# Designing a minibinder for a Xanthomonadales acetyltransferase

This site poses a problem of mixed chemistry. The target, a GNAT family N-acetyltransferase from a Xanthomonadales bacterium, presents tryptophans, small helical residues and charged groups close together. A binder must cover the nonpolar surfaces while replacing the water it takes from the polar ones.

Target sequence: MTVDVQSPPPLQAGSLSLRAPVMKDLPALTAVWGDPRVARYWTGDPLSADECRAKLDGILAANAAGDCLQWGVSTEPTGALIGTCTIWKIDRGQRRAELGIAIGADHWGRGHARAALGRVLQYGFEDLQLHRLEADVDPDNAASLRLFEALGFQREGLLRQRWFMHGRWCDSVLLGLLQPEWAEYGMR

Starting binder, 64 residues: MRRRVRLRYTLREGGRVVAEFEIEIEEDSEELRAAARREAVAEAVRRGLWRSERQRLSEEEVPS

The two are predicted to dock like this:
């Protein structure tokens, strides 16, 4: 079965609003992507202003093409974005995809990442009819590992020296969550 | 501005160059640079090269 992927629809995750980013979001997203605390386990170095512009252009292009679903996250329906949450690497034939999330460091510790990911997981399993969702997390990023595990993800492997960042080689922990596991977890 | 500009887009993953694309625009305007950036991303996606949120795309003007 092939799922039909469209631009990310607006979603509500508790008090959070998830919506497709627009170019007017560039200042808020630059604050997120240009912060070294956010970049450390993600892009490595903070993105420059020009790189943030290119990344937002890329988000708009990929969303318009239906190749992935990239939401901006905000605490107010029309407010500044505090981060992004993404379903990408969508394989329609195998019904799997990868999740990503980046929340601005000034907004950490408030449950926002868990709420956003939880809602996007529901969309992936229920609306896109996916069977499997995956995540790739640096083993030193304990907070992210705890986040995905709290949502029911299981560690499935370690890719040694997958990324070169900050002058060193970094590993990736691979995590996965299956639709039956999500259904059993969510019924509790 | 009516000067033709040749732009190089470099896709990186953790500092490693994954691909480069060159695009010429009819004049140096933000609208045309934005369109070129979107085309570079679209081409990377079509070729299966846009694989991670950790990737970044940089732009530079190159000599004609």
């Amino acid at each position: 079965m092939t799922v039909d992927v469209q631009s990310p629809p607006p979603l509500q995750a508790g008090s959070l609003s998830l919506r497709a980013p627009v170019m007017k979001d560039l200042p808020a997203l630059t604050a997120v992507w240009g912060d070294p605390r956010v970049a450390r386990y993600w892009t490595g170095d903070p993105l420059s202003a020009d790189e943030c512009r290119a990344k937002l252009d890329g988000i708009l292009a990929a969303n318009a093409a239906g190749d992935c679903l990239q939401w901006g996250v905000s605490t107010e329906p029309t407010g500044a974005l505090i981060g992004t949450c993404t379903i990408w690497k969508i394989d329609r034939g195998q019904r799997r995809a990868e999740l990503g999330i980046a929340i601005g460091a000034d907004h950490w510790g408030r449950g926002h990442a868990r709420a956003a990911l939880g809602r996007v997981l529901q969309y992936g399993f229920e609306d896109l009819q996916l069977h499997r969702l995956e995540a790739d997390v640096d083993p030193d990023n304990a907070a992210s590992l705890r986040l995905f595990e709290a949502l029911g993800f299981q560690r499935e492997g370690l890719l040694r020296q997958r990324w070169f960042m900050h002058g060193r080689w970094c590993d990736s922990v691979l995590l996965g969550l299956l639709q039956p596991e999500w259904a059993e977890y969510g019924m509790r | 501005m009516r000067r033709r500009v040749r732009l190089r887009y470099t896709l990186r993953e953790g500092g490693r160059v994954v691909a480069e694309f060159e695009i010429e625009i009819e004049e140096d305007s933000e609208e045309l640079r934005a369109a070129a950036r979107r085309e570079a991303v679209a081409e990377a996606v079509r070729r299966g090269l846009w694989r991670s949120e950790r990737q970044r795309l940089s732009e530079e003007e190159v000599p004609s």

All structures and binding effects here, however plausible, are computed rather than measured. Each variant is compared with its parent, the best design up to that point.

## The helix and the third strand

R37S+L57K may render the binder far less potent than its parent. Binder R37, in the helix, lies against target R53, A54 and D57, forming a salt bridge with the last, while binder L57, in the third strand, covers target A54. The variant has no reliable pose. Losing an ion pair and placing charge on a nonpolar patch could each be responsible.

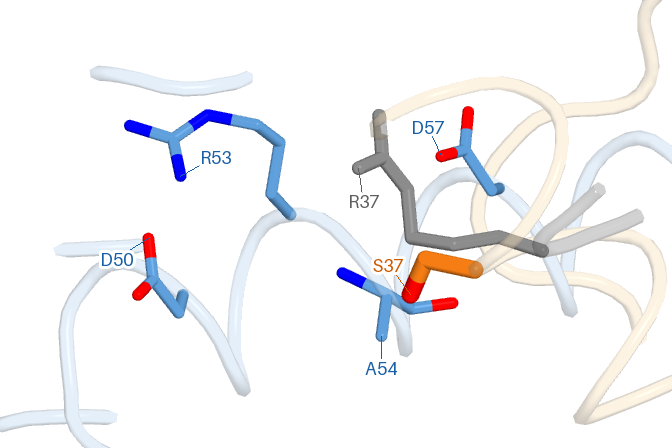
R37S, overlaid on the parent's pose near target R53, A54 and D57, with the old side chain gray, the new one orange and target residues blue. Here and below, any dashes link polar atoms that lie close in one sampled model; the text counts only contacts that most of the models share.

R38H+R51S appears neutral in the prediction, so the parent stays. Binder position 38 shifts from target A61 to a hydrogen bond with target D57. Loop position 51 trades a backbone hydrogen bond to target K89 for contact with target W88. The exchanges may roughly balance.

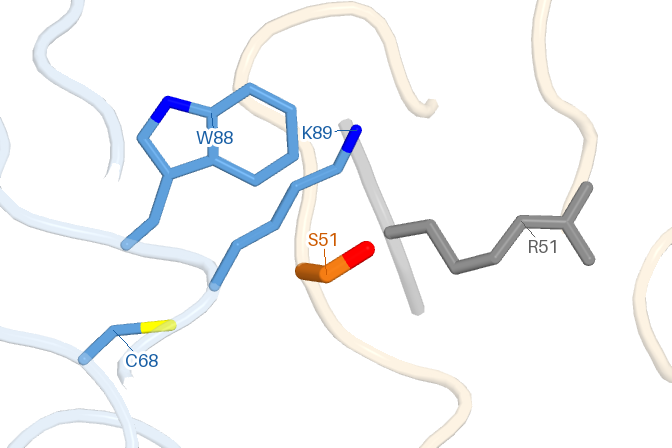
R51S with target C68, W88 and K89.

If E53L+R56S goes ahead, the parent is predicted to remain the better binder. Binder E53, in the loop, sits against target W42, W88 and G100. Binder R56, in the third strand, pairs with target E51 and hydrogen-bonds to the backbone of target D45 and P46. Serine probably cannot span that network, but the variant's placement is uncertain and neither edit is isolated.

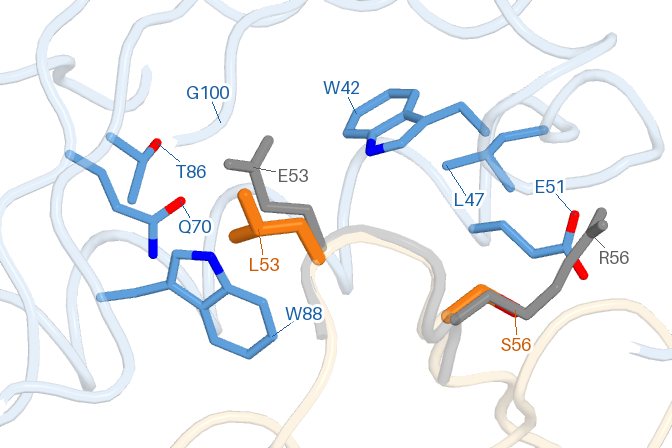
E53L+R56S with target W42, L47, E51, W88 and G100.

L57F is expected to improve binding greatly, and it is carried forward. Like leucine, the binder's phenylalanine rests on target A54. Elsewhere, binder V45 gains contact with target A62, and binder R56 packs against target E51. A broad ring may cover the small alanine better and help seat its neighbours.

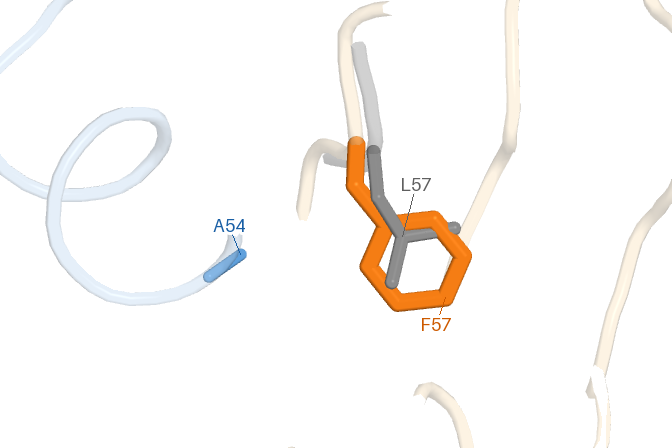
L57F with target A54.

## The helix face and the adjoining loop

With G14S+R37T in place, predicted binding falls sharply. The new serine, in a binder loop, reaches target F164, which glycine only grazed. Threonine keeps contact with target A54 but loses the salt bridge to target D57, and binder Q55 loses its backbone hydrogen bond to target K55. The missing bridge is a likely cause, even though arginine sat near the like charge of target R53.

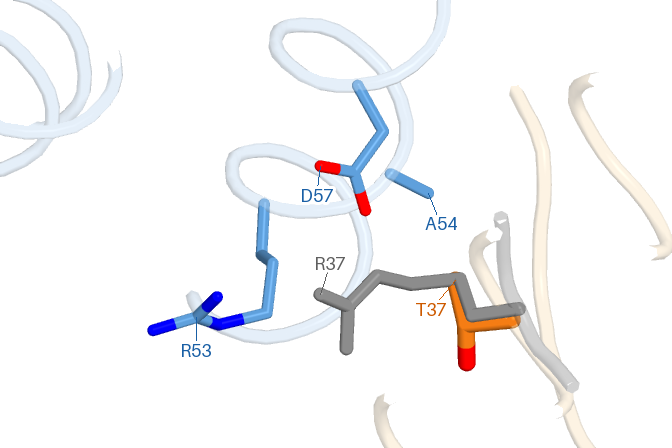
R37T with target R53, A54 and D57.

V41L+R51G may make the binder more potent than its parent, and both edits are kept. On the binder's helix, leucine extends valine's contact with target D57 to A54 and G58, plausibly filling the space above these small residues. Position 51 remains marginal to the interface. Binder R38 gains a salt bridge to target D57, and binder W50 gains hydrogen bonds to target Q70 and the G58 backbone. Either edit could contribute.

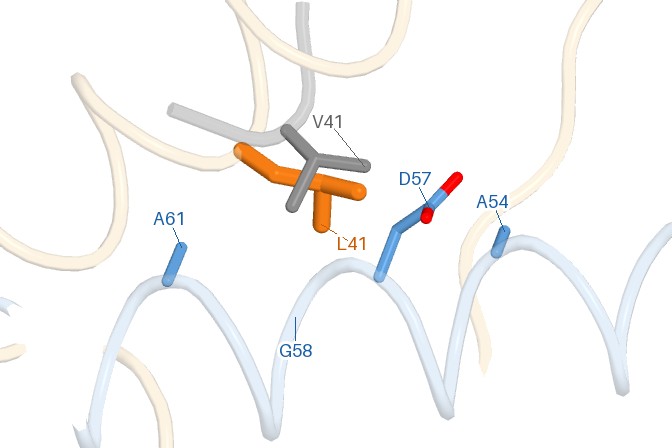
V41L with target A54, D57, G58 and A61.

In the model, E53P appears to compromise binding severely. In this parent, the binder's glutamate touches target W42 and G100 and hydrogen-bonds to T86. Proline retains only W42, and the salt bridge of binder R38 also disappears. Its short, constrained ring probably both reduces reach and distorts the loop.

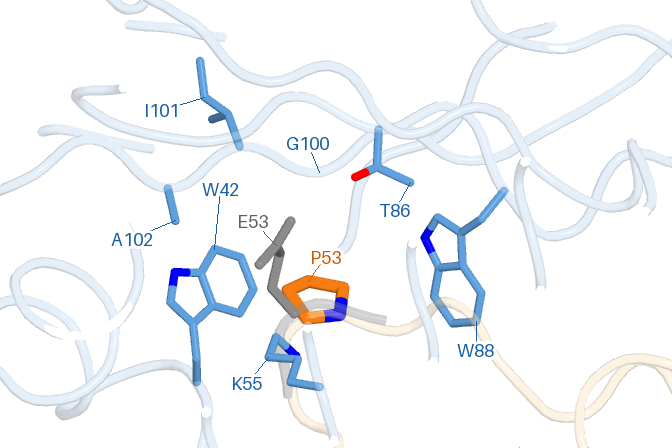
E53P with target W42, T86 and G100.

If E13P+W50F goes ahead, the parent is predicted to bind far better. Binder E13, in the first strand, leans on target W163, and binder W50 lies over target K55 and G58 while making its two hydrogen bonds. No dependable pose emerges. Phenylalanine lacks the indole NH and proline disrupts strand pairing, so either could be at fault.

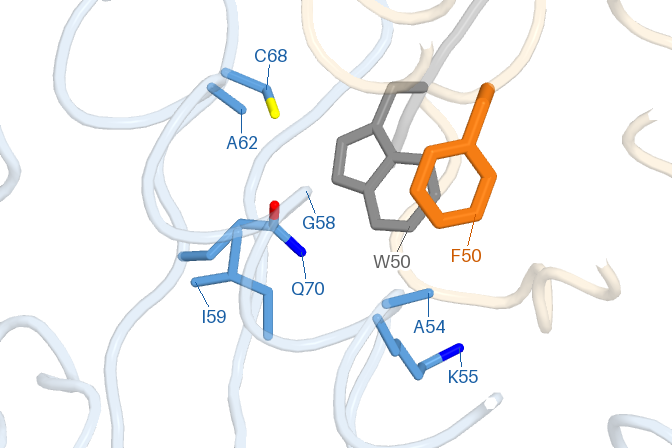
W50F, overlaid on the parent's pose near target K55, G58 and Q70.

## Around the target's tryptophans

L49Y+R54Q is expected to weaken binding greatly. In the binder's loop, L49 only brushes target W88, whereas R54 contacts target W42 and W163 and forms a salt bridge with D136. Arginine suits such a spot because its flat, charged tip can meet both aromatic rings and a carboxylate. The variant cannot be placed with confidence, and the neutral glutamine is the likelier cause.

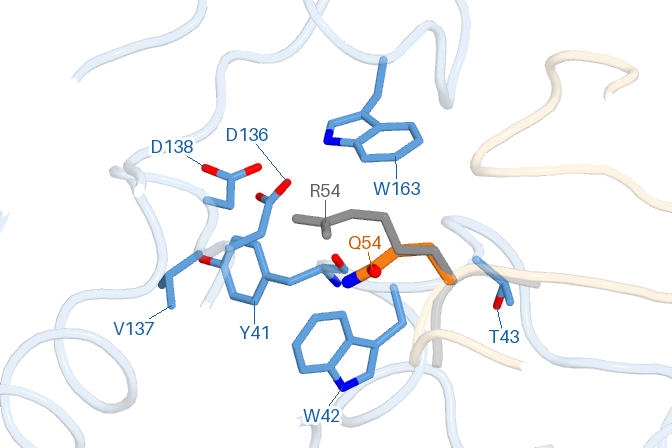
R54Q, overlaid on the parent's pose near target W42, D136 and W163.

With G14E+G51R in place, predicted binding drops steeply and the pose becomes uncertain. Both binder glycines lie in loops and only skim the target, G14 near W163 to M165 and G51 near Q70 and W88. These slight contacts do not explain the loss, especially as earlier parents carried R51.

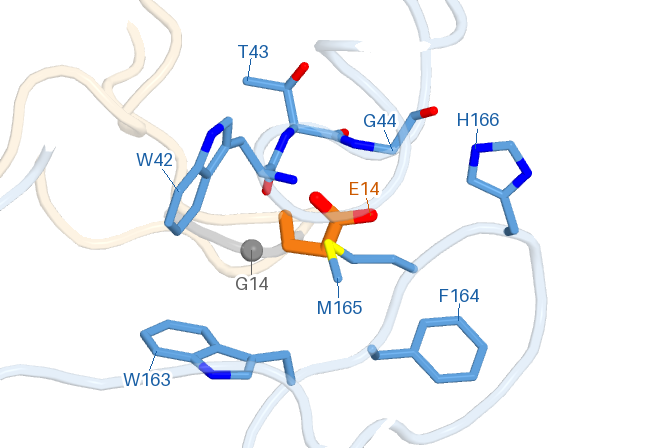
G14E, overlaid on the parent's pose near target W163, F164 and M165.

L41S may leave the binder less potent than its parent. Back on the binder's helix, serine touches target D57 but gives up A54 and G58, and the salt bridge of binder R38 is lost. This single edit supports the inference that position 41 needs nonpolar bulk.

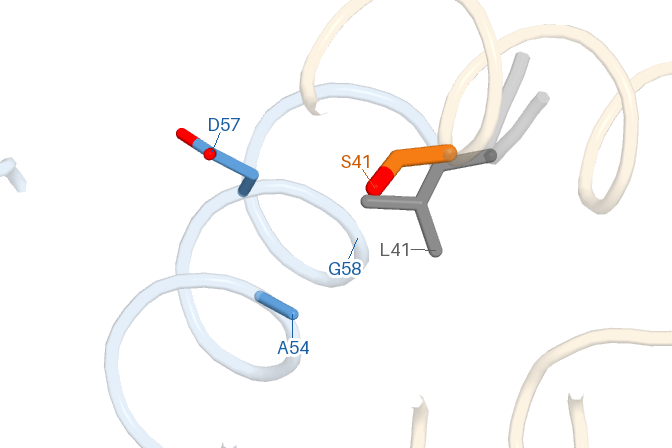
L41S with target A54, D57 and G58.

Computationally, R54Q+Q55L appears to compromise binding heavily, leaving no trustworthy pose. The binder again gives up the charge that pairs with target D136. Binder Q55, in the third strand, bonds to target K55 through backbone, which leucine could in principle preserve, so suspicion falls more on position 54.

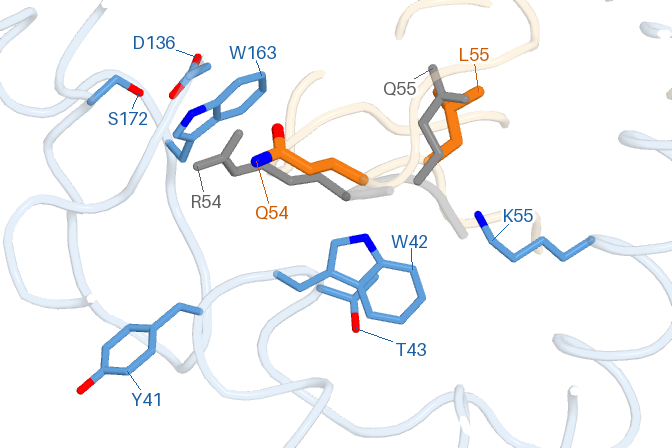
R54Q+Q55L with target W42, K55, D136 and W163.

If V45A+R54V goes ahead, the parent is predicted to be much the better binder. Binder V45, in the helix, covers target A61, A62 and D67, and alanine offers less surface. Valine at binder position 54 has neither arginine's reach nor its charge. Both losses may matter, though the model settles on no clear arrangement.

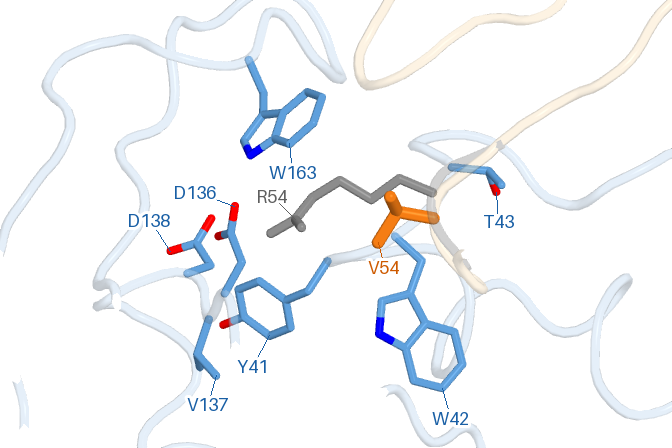
R54V, overlaid on the parent's pose near target W42, D136 and W163.

G15V+S52W is expected to weaken binding greatly. Binder G15 lies in a loop just within reach of target F164, and binder S52 fits against target W88. The variant's pose is unresolved. Valine may strain a turn suited to glycine, or tryptophan may crowd the space that serine occupies.

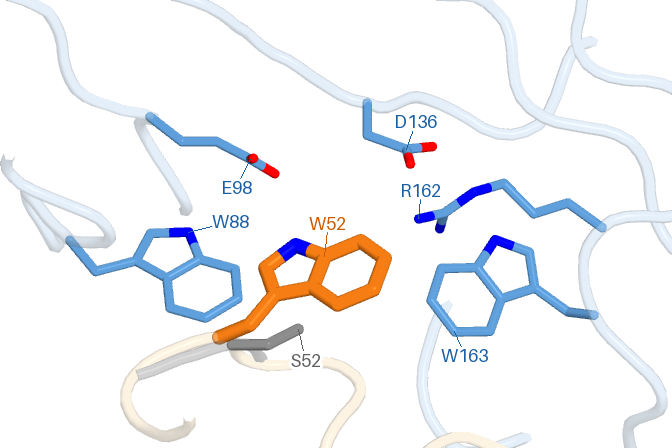
S52W, overlaid on the parent's pose near target W88, R162 and W163.

## The rim and the loop-to-strand segment

With R16Q+E30P in place, predicted binding rises, and both edits pass into the parent. In the binder's second strand, glutamine lightly touches target R162 and W163, where arginine grazed only R162. Helix position 30 makes no lasting target contact either way, while binder E53 gains contact with target I101. Relief of repulsion from target R162 is possible, but the contacts explain little.

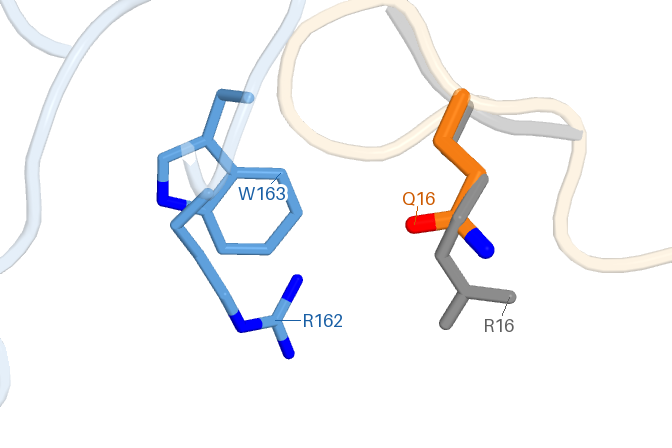
R16Q with target R162 and W163.

R56F may render the binder far less potent than its parent. The binder's arginine hydrogen-bonds to the backbone of target T43, D45 and P46 and pairs with E51. Phenylalanine touches target T43, L47 and E51 but makes none of those bonds, and binder F57 loses contact with target A54. Packing alone seems unable to replace the polar network.

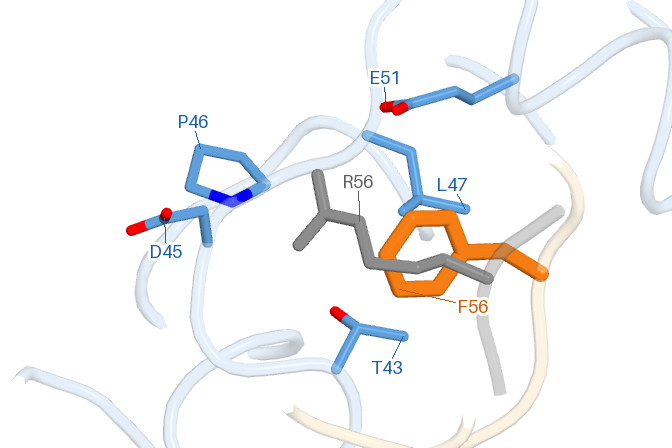
R56F with target T43, D45, P46, L47 and E51.

In the prediction, R37F+R54Y appears to compromise binding badly, and no convincing pose is found. The edits remove the binder's salt bridges from these positions to target D57 and D136. Aromatic rings could supply surface, but cannot offset either negative charge.

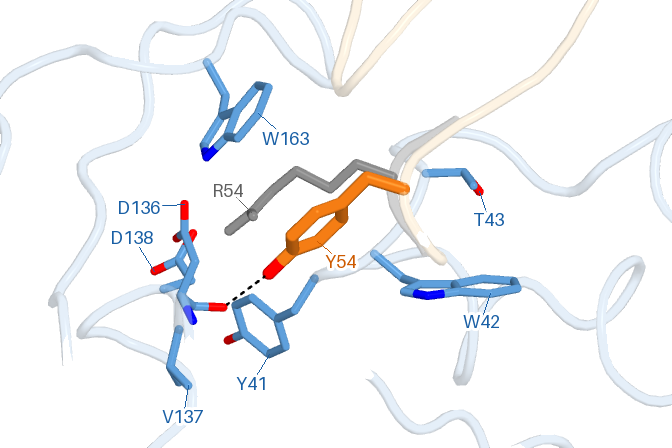
R54Y, overlaid on the parent's pose near target W42, D136 and W163.

If S52M+E53F goes ahead, the parent is predicted to remain far ahead. The binder's methionine extends from target W88 to C68, Q70 and T86 and makes a backbone hydrogen bond to K55, while its phenylalanine adds target T86 and W88 but loses I101. However, binder W50 and Q55 lose their hydrogen bonds, and binder R37 nears the like charge of target R53. The added bulk probably shifts the loop at the expense of polar contacts.

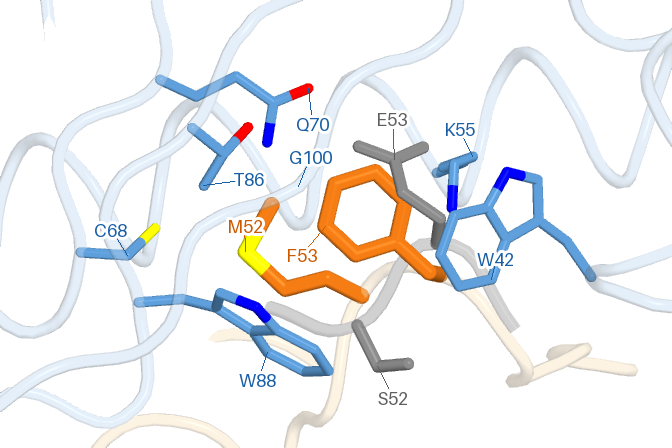
S52M+E53F with target W42, Q70, T86 and W88.

## The whole interface

The best design carries R16Q+E30P+V41L+R51G+L57F. It has a confidently modelled interface and is predicted to bind far better than the starting binder.

Final sequence: MRRRVRLRYTLREGGQVVAEFEIEIEEDSPELRAAARREALAEAVRRGLWGSERQRFSEEEVPS

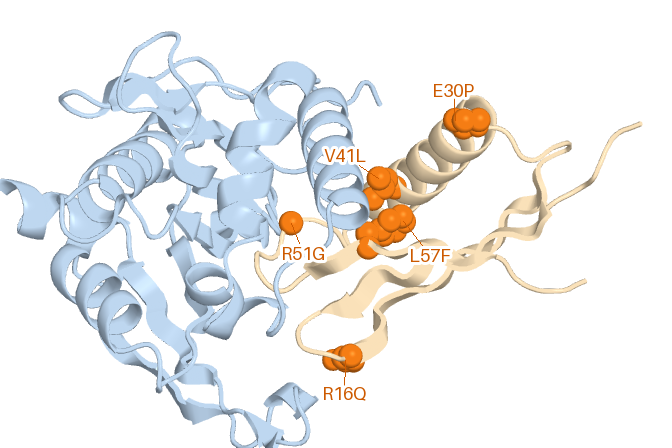
The final complex, with the target pale blue, the binder pale orange and side chains that differ from the start as orange spheres.

The predictions favor nonpolar cover over the target's helix, with phenylalanine at binder position 57 on target A54 and leucine at 41 across target A54 to G58. Single edits support both choices.

They also favor arginine at binder positions 37, 54 and 56, facing target D57, D136 and E51 respectively. The evidence is cleanest at 56, since 37 and 54 change only alongside other edits. In the binder's loop, glutamate at 53 fares better than proline, and paired edits suggest keeping a hydrogen-bonding tryptophan at 50 and a small residue at 52.

The changes to avoid, on these predictions, are neutral replacements for those arginines, a small polar residue at 41, proline at 53, and extra loop bulk that buys packing at the cost of hydrogen bonds.